# Fitting a helical minibinder to a carboxypeptidase regulatory-like domain

A surface that mixes charged loops with exposed aromatic rings and polar backbone poses a problem of balance. A binder has to cover the nonpolar patches while leaving each nearby polar group either a partner or access to water. The site considered here, on a carboxypeptidase regulatory-like domain-containing protein from Gammaproteobacteria, is such a surface, and the binder is a helical protein of 63 residues. All structures and binding outcomes are computed, and none has been checked by experiment.

Target sequence: MNFPVKATFAAATLMLLAGCSGVEIKGVVRDKPTGNPISSATVSVGKESTATDAMGSYTLEVSDTDQAMIVNAPGYFLYTKTIGKDTINDIDLMPRE

Starting binder: SEEEEDLKERIAVTAKWIAKYAELTAKAAKEGDEEDAIFYFDTLIALIQNYIENRDYLKKLQA

Folding the sequences together gives this model.
């Protein structure tokens, strides 16, 4: 056992991602008032989803770009946009309070 | 203001996706695609909630 699950997941995803082909999108999710990254955000496009890392960054592979991107995090209003041709999508979330 | 105009744009985008997901929900339900129907409906509910929240916030900005 000499490799991390993430690395094995990426290398072994040939089985799990056999139907996944498309465009990679990425960006940063931030608290709009402060500009601080949000590490607890979920980014969803269609049936694909991922979570932001400690730096508020995410990467998601999507099958098509003409779809709704939905971003949420505990304590924040849900955010919606249409992903277009841009592969970089930075999101600013408004806190509920 | 810049915040107000951004919010109006986001409300309009959300309304577009509400209509799309309502259509997807109805189609999945008609075809018996239970997993898809649940997924599309749950997404639709989240979009409606976002629409309402943004609309209410816009009213506060315009007051």
């Amino acid at each position: 056992m000499n490799f991390p699950v993430k690395a094995t997941f990426a290398a072994a995803t040939l089985m799990l991602l056999a139907g996944c082909s498309g465009v990679e999108i990425k960006g940063v999710v931030r608290d709009k008032p402060t500009g601080n990254p949000i590490s607890s955000a979920t980014v969803s496009v269609g049936k694909e989803s991922t979570a932001t890392d400690a730096m508020g960054s995410y990467t998601l592979e999507v099958s098509d770009t003409d779809q709704a991107m939905i971003v949420n995090a505990p304590g924040y209003f849900l955010y919606t946009k249409t992903i277009g041709k841009d592969t970089i999508n930075d999101i600013d979330l408004m806190p509920r309070e | 203001s810049e915040e107000e105009e951004d919010l109006k744009e986001r409300i309009a985008v959300t309304a577009k996706w509400i209509a799309k997901y309502a259509e997807l929900t109805a189609k999945a339900a008609k075809e018996g695609d239970e997993e898809d129907a649940i997924f599309y409906f749950d997404t639709l509910i989240a979009l409606i909630q976002n629409y309402i929240e943004n609309r209410d916030y816009l009213k506060k900005l315009q007051a």

In the starting model, the binder's first helix runs from target Lys32, past the strand containing Tyr79, to the loop containing Gln67. Its second helix reaches from target Lys47 to Phe77 and Arg96. Each mutant makes one change to the reference, meaning the best design so far, and is compared with it. The starting binder is the first reference.

## Charged positions facing target Lys32 and Lys47

R10E, in the first helix, is predicted to diminish binding. Binder Arg10 rests against target Tyr79, close to the like charge of target Lys32. Reversing the charge looks attractive on paper, yet the glutamate mutant cannot be placed reliably on the target, which suggests that an opposite charge is not enough here.

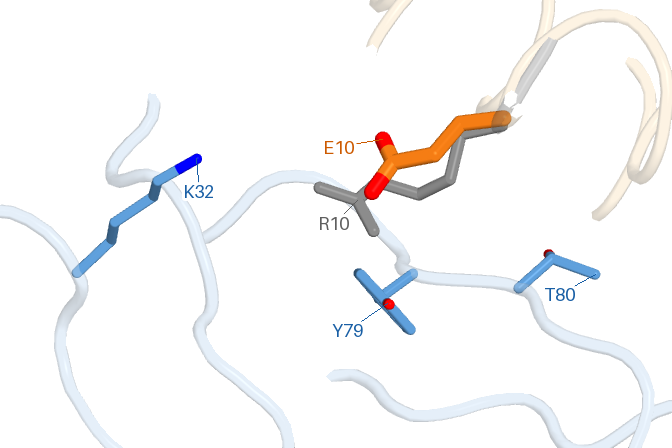
R10E is overlaid on the reference pose, with the old side chain in gray, the new one in orange, and target Lys32, Tyr79 and Thr80 in blue. Throughout, dashed lines are the polar contacts of just the one model drawn; the text follows the consensus of the predictions, so the two can differ.

In the second helix, D36Y gives a predicted loss. Binder Asp36 forms a salt bridge with target Lys47, which a neutral tyrosine cannot reproduce. Losing this pairing is a plausible cause, although the mutant has no well-defined binding mode to inspect.

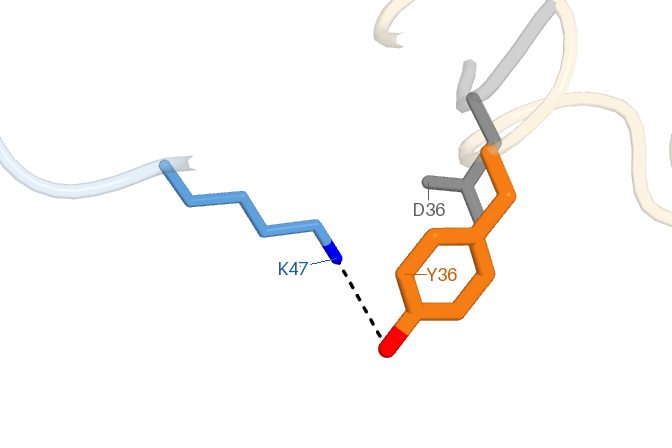
D36Y is shown beside target Lys47.

With R10K, computed binding goes down. Lysine keeps the positive charge that would sit near target Lys32 and gives up arginine's flat guanidinium group. It may therefore retain the repulsion while fitting less well against target Tyr79, but the modelled complex is too uncertain to confirm this.

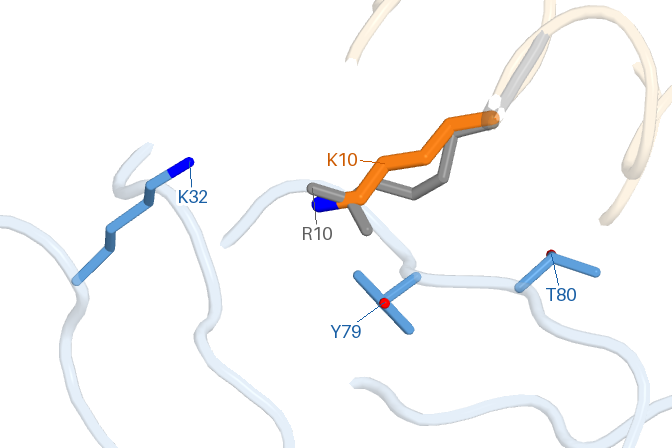
R10K is laid onto the reference pose near target Lys32, Tyr79 and Thr80.

## The middle of the two helices

The predicted effect of W17R, in the first helix, is negative. Binder Trp17 lies against target Gln67, Ala68 and Thr82 and forms a hydrogen bond with Thr82. Arginine can also donate hydrogen bonds, but its flexible, charged chain probably replaces the broad indole ring poorly. No dependable arrangement of the complex emerges.

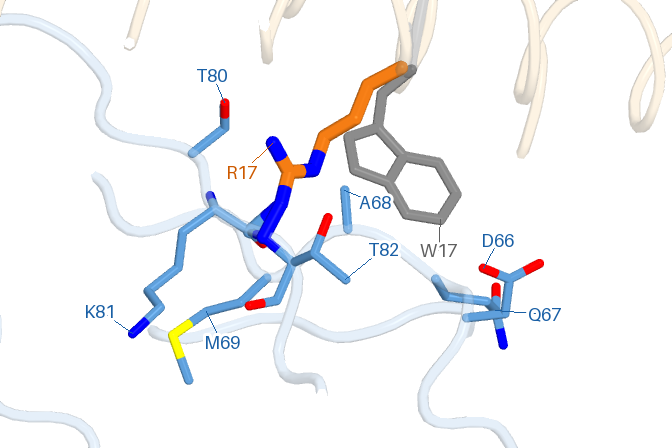
W17R is shown with target residues Asp66 to Met69 and Thr80 to Thr82.

L47Y, in the second helix, is predicted to diminish binding. Binder Leu47 nestles against the target strand residues Ile70 and Thr80. Tyrosine is longer, more rigid and tipped with a hydroxyl, so it may crowd this spot, though the mutant's position on the target remains unresolved.

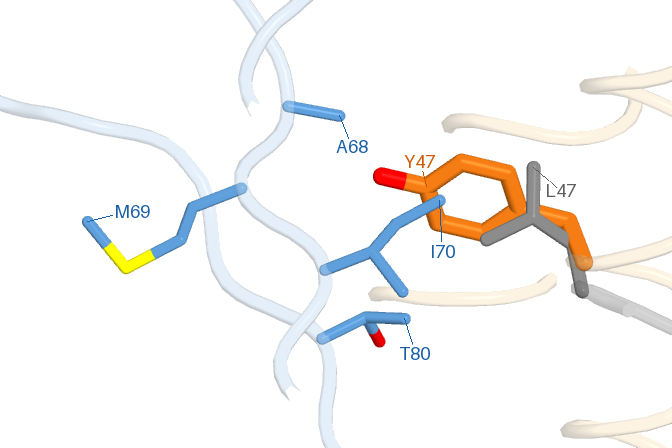
L47Y appears with target Ala68, Met69, Ile70 and Thr80.

N50D leaves computed binding about level. Binder Asn50 forms hydrogen bonds with the backbone of target Leu78 and with Thr80, whereas aspartate keeps only the packing against Leu78. Elsewhere, binder Lys20 gains a salt bridge to target Asp66, and binder Tyr21 a hydrogen bond to the backbone of target Ala68. Binder Arg10 is no longer close to target Lys32, and binder Leu47 leaves target Ile70. These shifts may offset one another, and the reference keeps Asn50.

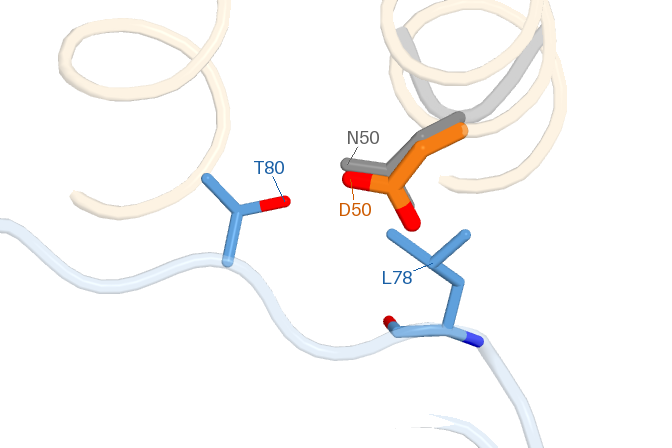
N50D is shown near target Leu78 and Thr80, with the old binder laid onto the new pose.

## Along target Tyr79 to Thr82

Computed binding falls with R10D. Aspartate is much shorter than the arginine that reaches target Tyr79, and the mutant finds no convincing placement. Since both acids and lysine fare worse than arginine, the sign of the charge alone cannot explain this position.

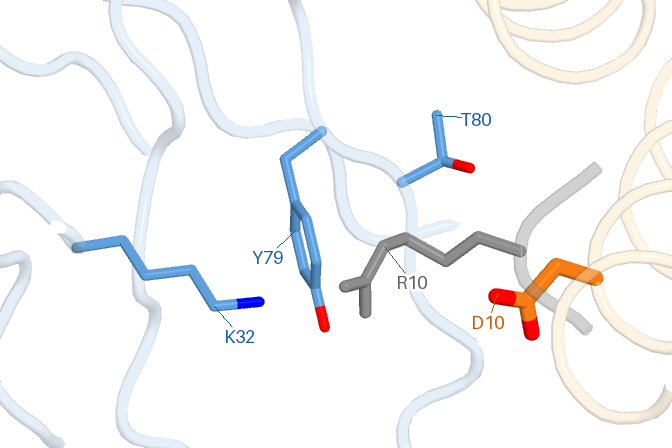
R10D is drawn with target Lys32, Tyr79 and Thr80.

R10W brings a predicted loss. Tryptophan removes the positive charge near target Lys32 and could in principle stack on target Tyr79, but the prediction does not settle on a complex. One reading is that the rigid double ring is too bulky for the space beside the strand.

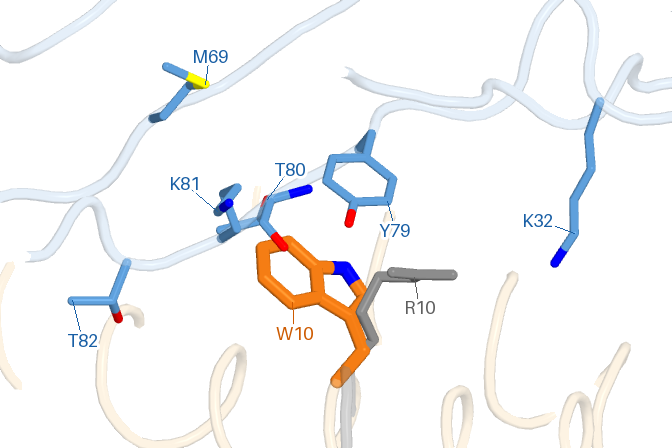
R10W is overlaid on the reference pose among target Lys32, Met69 and Tyr79 to Thr82.

For W17N, the predicted effect is negative. Asparagine offers a hydrogen-bond donor but is too small to span target Gln67, Ala68 and Thr82 as tryptophan does, and the mutant's docking is uncertain. Together with W17R, this suggests that the ring's surface matters and that a donor alone cannot replace it.

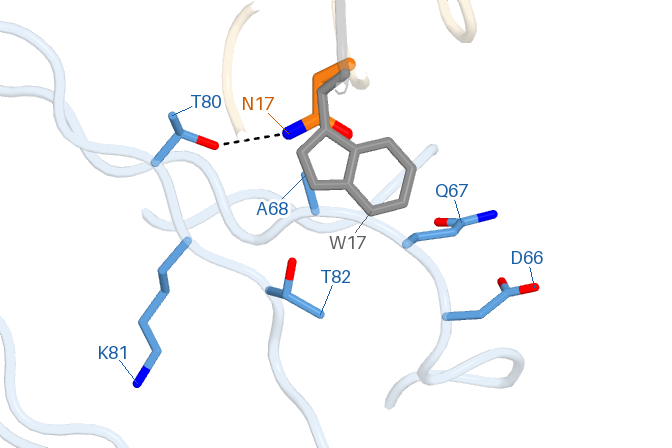
W17N is shown with target residues Asp66 to Ala68 and Thr80 to Thr82.

## The rings of target Phe77 and Tyr79

E53Y, in the second helix, makes little difference to predicted binding. Binder Glu53 leans on target Phe77 and forms a salt bridge with target Arg96. Tyrosine keeps the ring contact and loses the bridge, while binder Tyr21 comes against target Ala68 and binder Leu47 leaves target Ile70. The bridge appears dispensable in this setting, and the starting binder remains the reference.

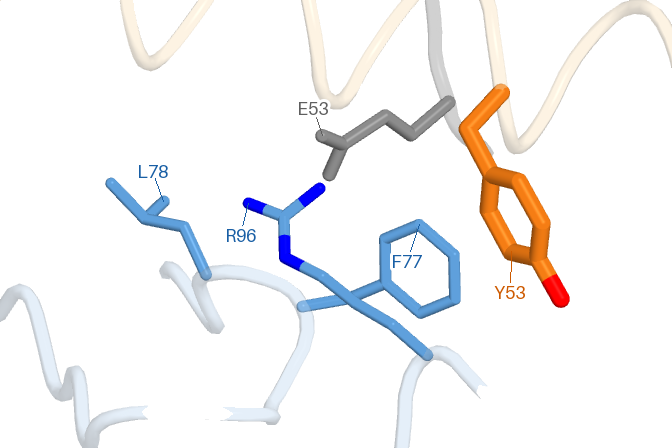
E53Y appears beside target Phe77, Leu78 and Arg96.

R10Q is predicted to boost binding greatly. Glutamine preserves the packing on target Tyr79, removes the like charge near Lys32 and forms a hydrogen bond with the backbone of Thr80. A neutral side chain of moderate size seems to suit this stretch of strand.

Other contacts shift as well. Binder Val13 now meets target Thr80, binder Lys20 pairs with target Asp66, and binder Tyr21 forms a hydrogen bond with target Gln67, although binder Leu47 loses target Ile70. The gain may thus reflect better seating of the whole first helix. This mutant becomes the reference.

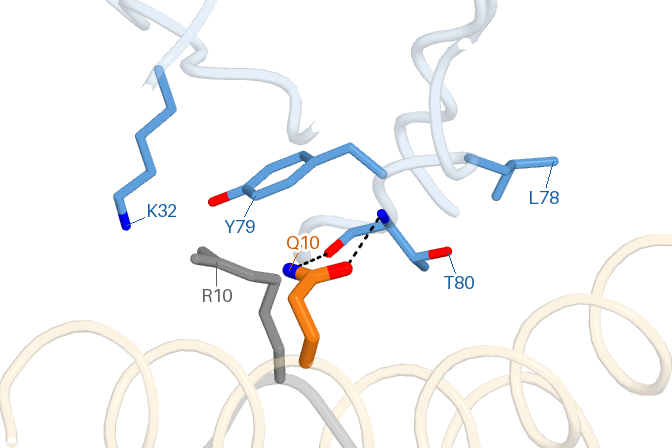
R10Q is shown with target Lys32, Leu78, Tyr79 and Thr80.

## The target loop from Asp66 to Ala68

L24F, late in the first helix, yields a predicted gain. Binder Leu24 only grazes target Gln67, and phenylalanine makes similarly faint contact with Asp66 and Gln67, so the contacts do not explain the improvement. The change is carried forward, and the reference now holds R10Q and L24F.

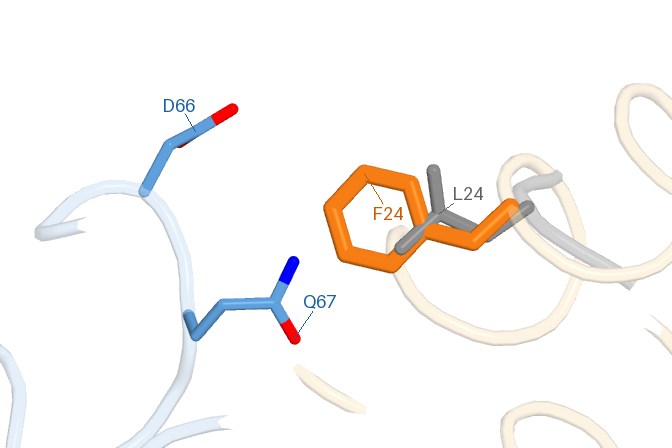
L24F is drawn near target Asp66 and Gln67.

With K20L, computed binding is essentially unchanged. Binder Lys20 forms a salt bridge with target Asp66, whereas leucine makes no consistent contact with the target. The bridge apparently adds little, as is common when ion pairs compete with water. Lys20 stays in the reference.

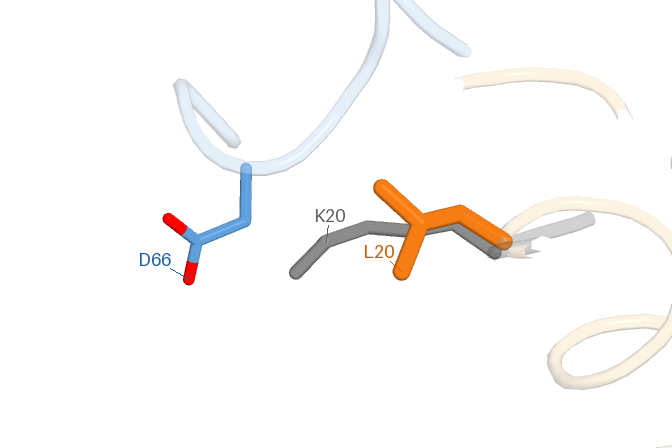
K20L is shown opposite target Asp66.

Y21K produces a large predicted loss. Binder Tyr21 forms hydrogen bonds with target Gln67 and the backbone of Ala68. Lysine keeps the bond to Gln67 but loses the one to the backbone, and new packing of binder Phe24 on Gln67 does not compensate. The rigid ring probably positions its hydroxyl against the loop in a way that a flexible, charged chain cannot match. The reference keeps tyrosine.

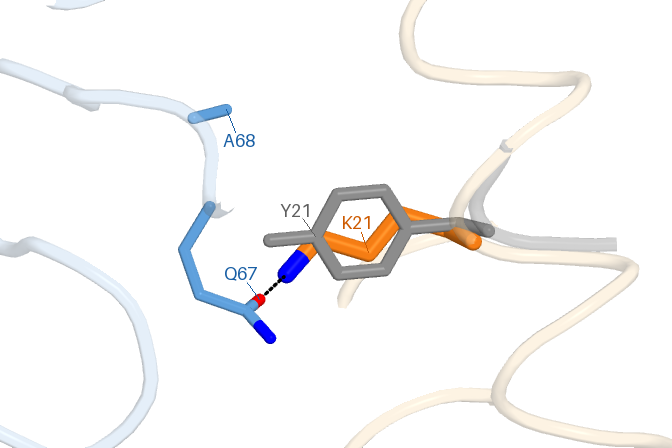
Y21K appears with target Gln67 and Ala68.

## Around target Phe77, Tyr79 and Met94

The predicted effect of Q10L is roughly neutral. Leucine gives up glutamine's hydrogen bond to the target Thr80 backbone but lies against both Tyr79 and Thr80, and binder Leu47 also gains contact with Thr80. Packing may be standing in for the bond. Glutamine and leucine share moderate size and a lack of charge, a combination absent from every other residue tried here. Gln10 is retained.

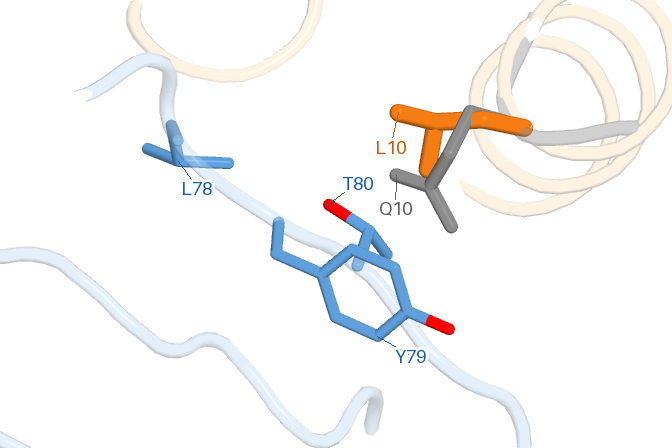
Q10L is shown against target Leu78, Tyr79 and Thr80.

Computed binding goes up with N54M, in the second helix. Binder Asn54 scarcely reaches target Phe77, whereas the longer, nonpolar methionine settles against the ring. Binder Leu7 also comes into contact with target Met94. Burial of more hydrophobic surface is the likely benefit, and N54M joins the reference.

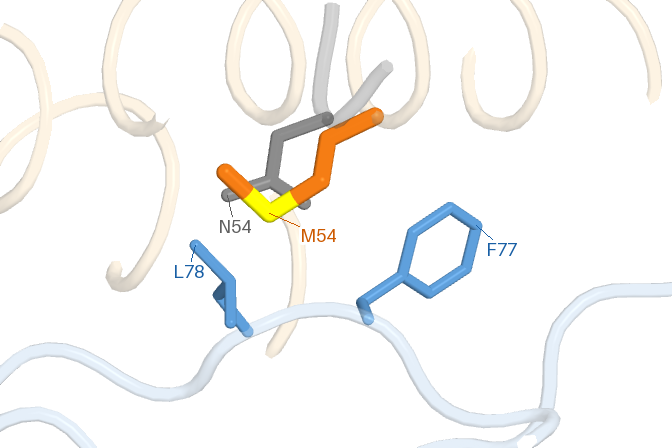
N54M is drawn beside target Phe77 and Leu78.

D6E, early in the first helix, leaves predicted binding about where it is. Binder Asp6 lies against target Lys32 and forms a salt bridge with it. Glutamate does the same and also reaches target Met94. The shared charge may matter more than the added length, and the reference keeps Asp6.

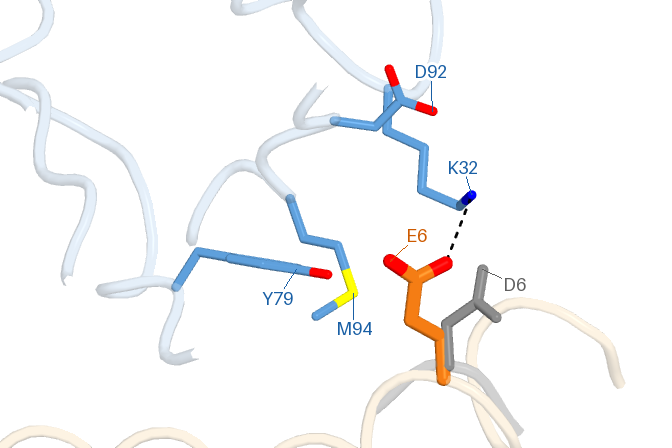
D6E is shown among target Lys32, Tyr79, Asp92 and Met94.

## The interface as a whole

The best design carries R10Q, L24F and N54M. It shows a large predicted gain over the starting binder, and its interface is modelled with confidence.

Final binder: SEEEEDLKEQIAVTAKWIAKYAEFTAKAAKEGDEEDAIFYFDTLIALIQNYIEMRDYLKKLQA

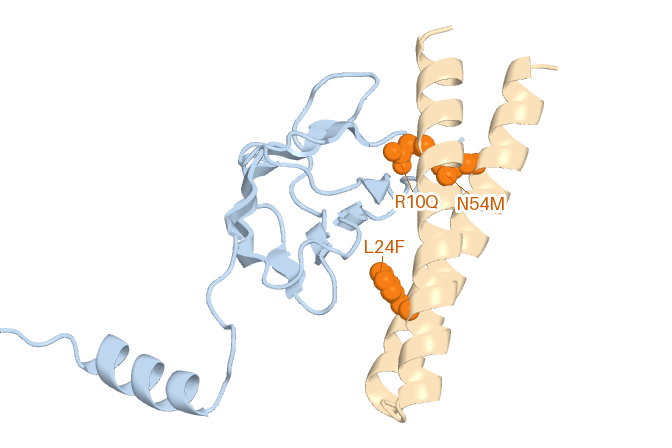
The final complex has the target in pale blue and the binder in pale orange, with side chains that differ from the start as orange spheres.

On the binder's first helix, the predictions favor an uncharged, medium-sized residue at position 10, either glutamine or leucine, against target Tyr79 and Thr80. They favor tryptophan at 17, spanning the target's Gln67 loop and Thr82, and tyrosine at 21, reaching the target Ala68 backbone. Phenylalanine is preferred to leucine at 24 for reasons that remain unclear, and either acid serves at 6, opposite target Lys32.

On the second helix, they favor aspartate at 36 to pair with target Lys47 and methionine at 54 to cover target Phe77. The final model also places binder Val13 on target Thr80, Phe39 on target Gly46 and Lys47, Tyr57 on target Phe77 and Lys60 beside target Glu97, though no mutant tests these positions. Binder positions 20, 50 and 53 each tolerate the replacement tried, so a modelled salt bridge or hydrogen bond is not always essential.

The choices to avoid in the binder, according to the predictions, are a charge or a very bulky ring at 10, arginine or asparagine at 17, lysine at 21, and tyrosine in place of either the acid at 36 or the compact leucine at 47.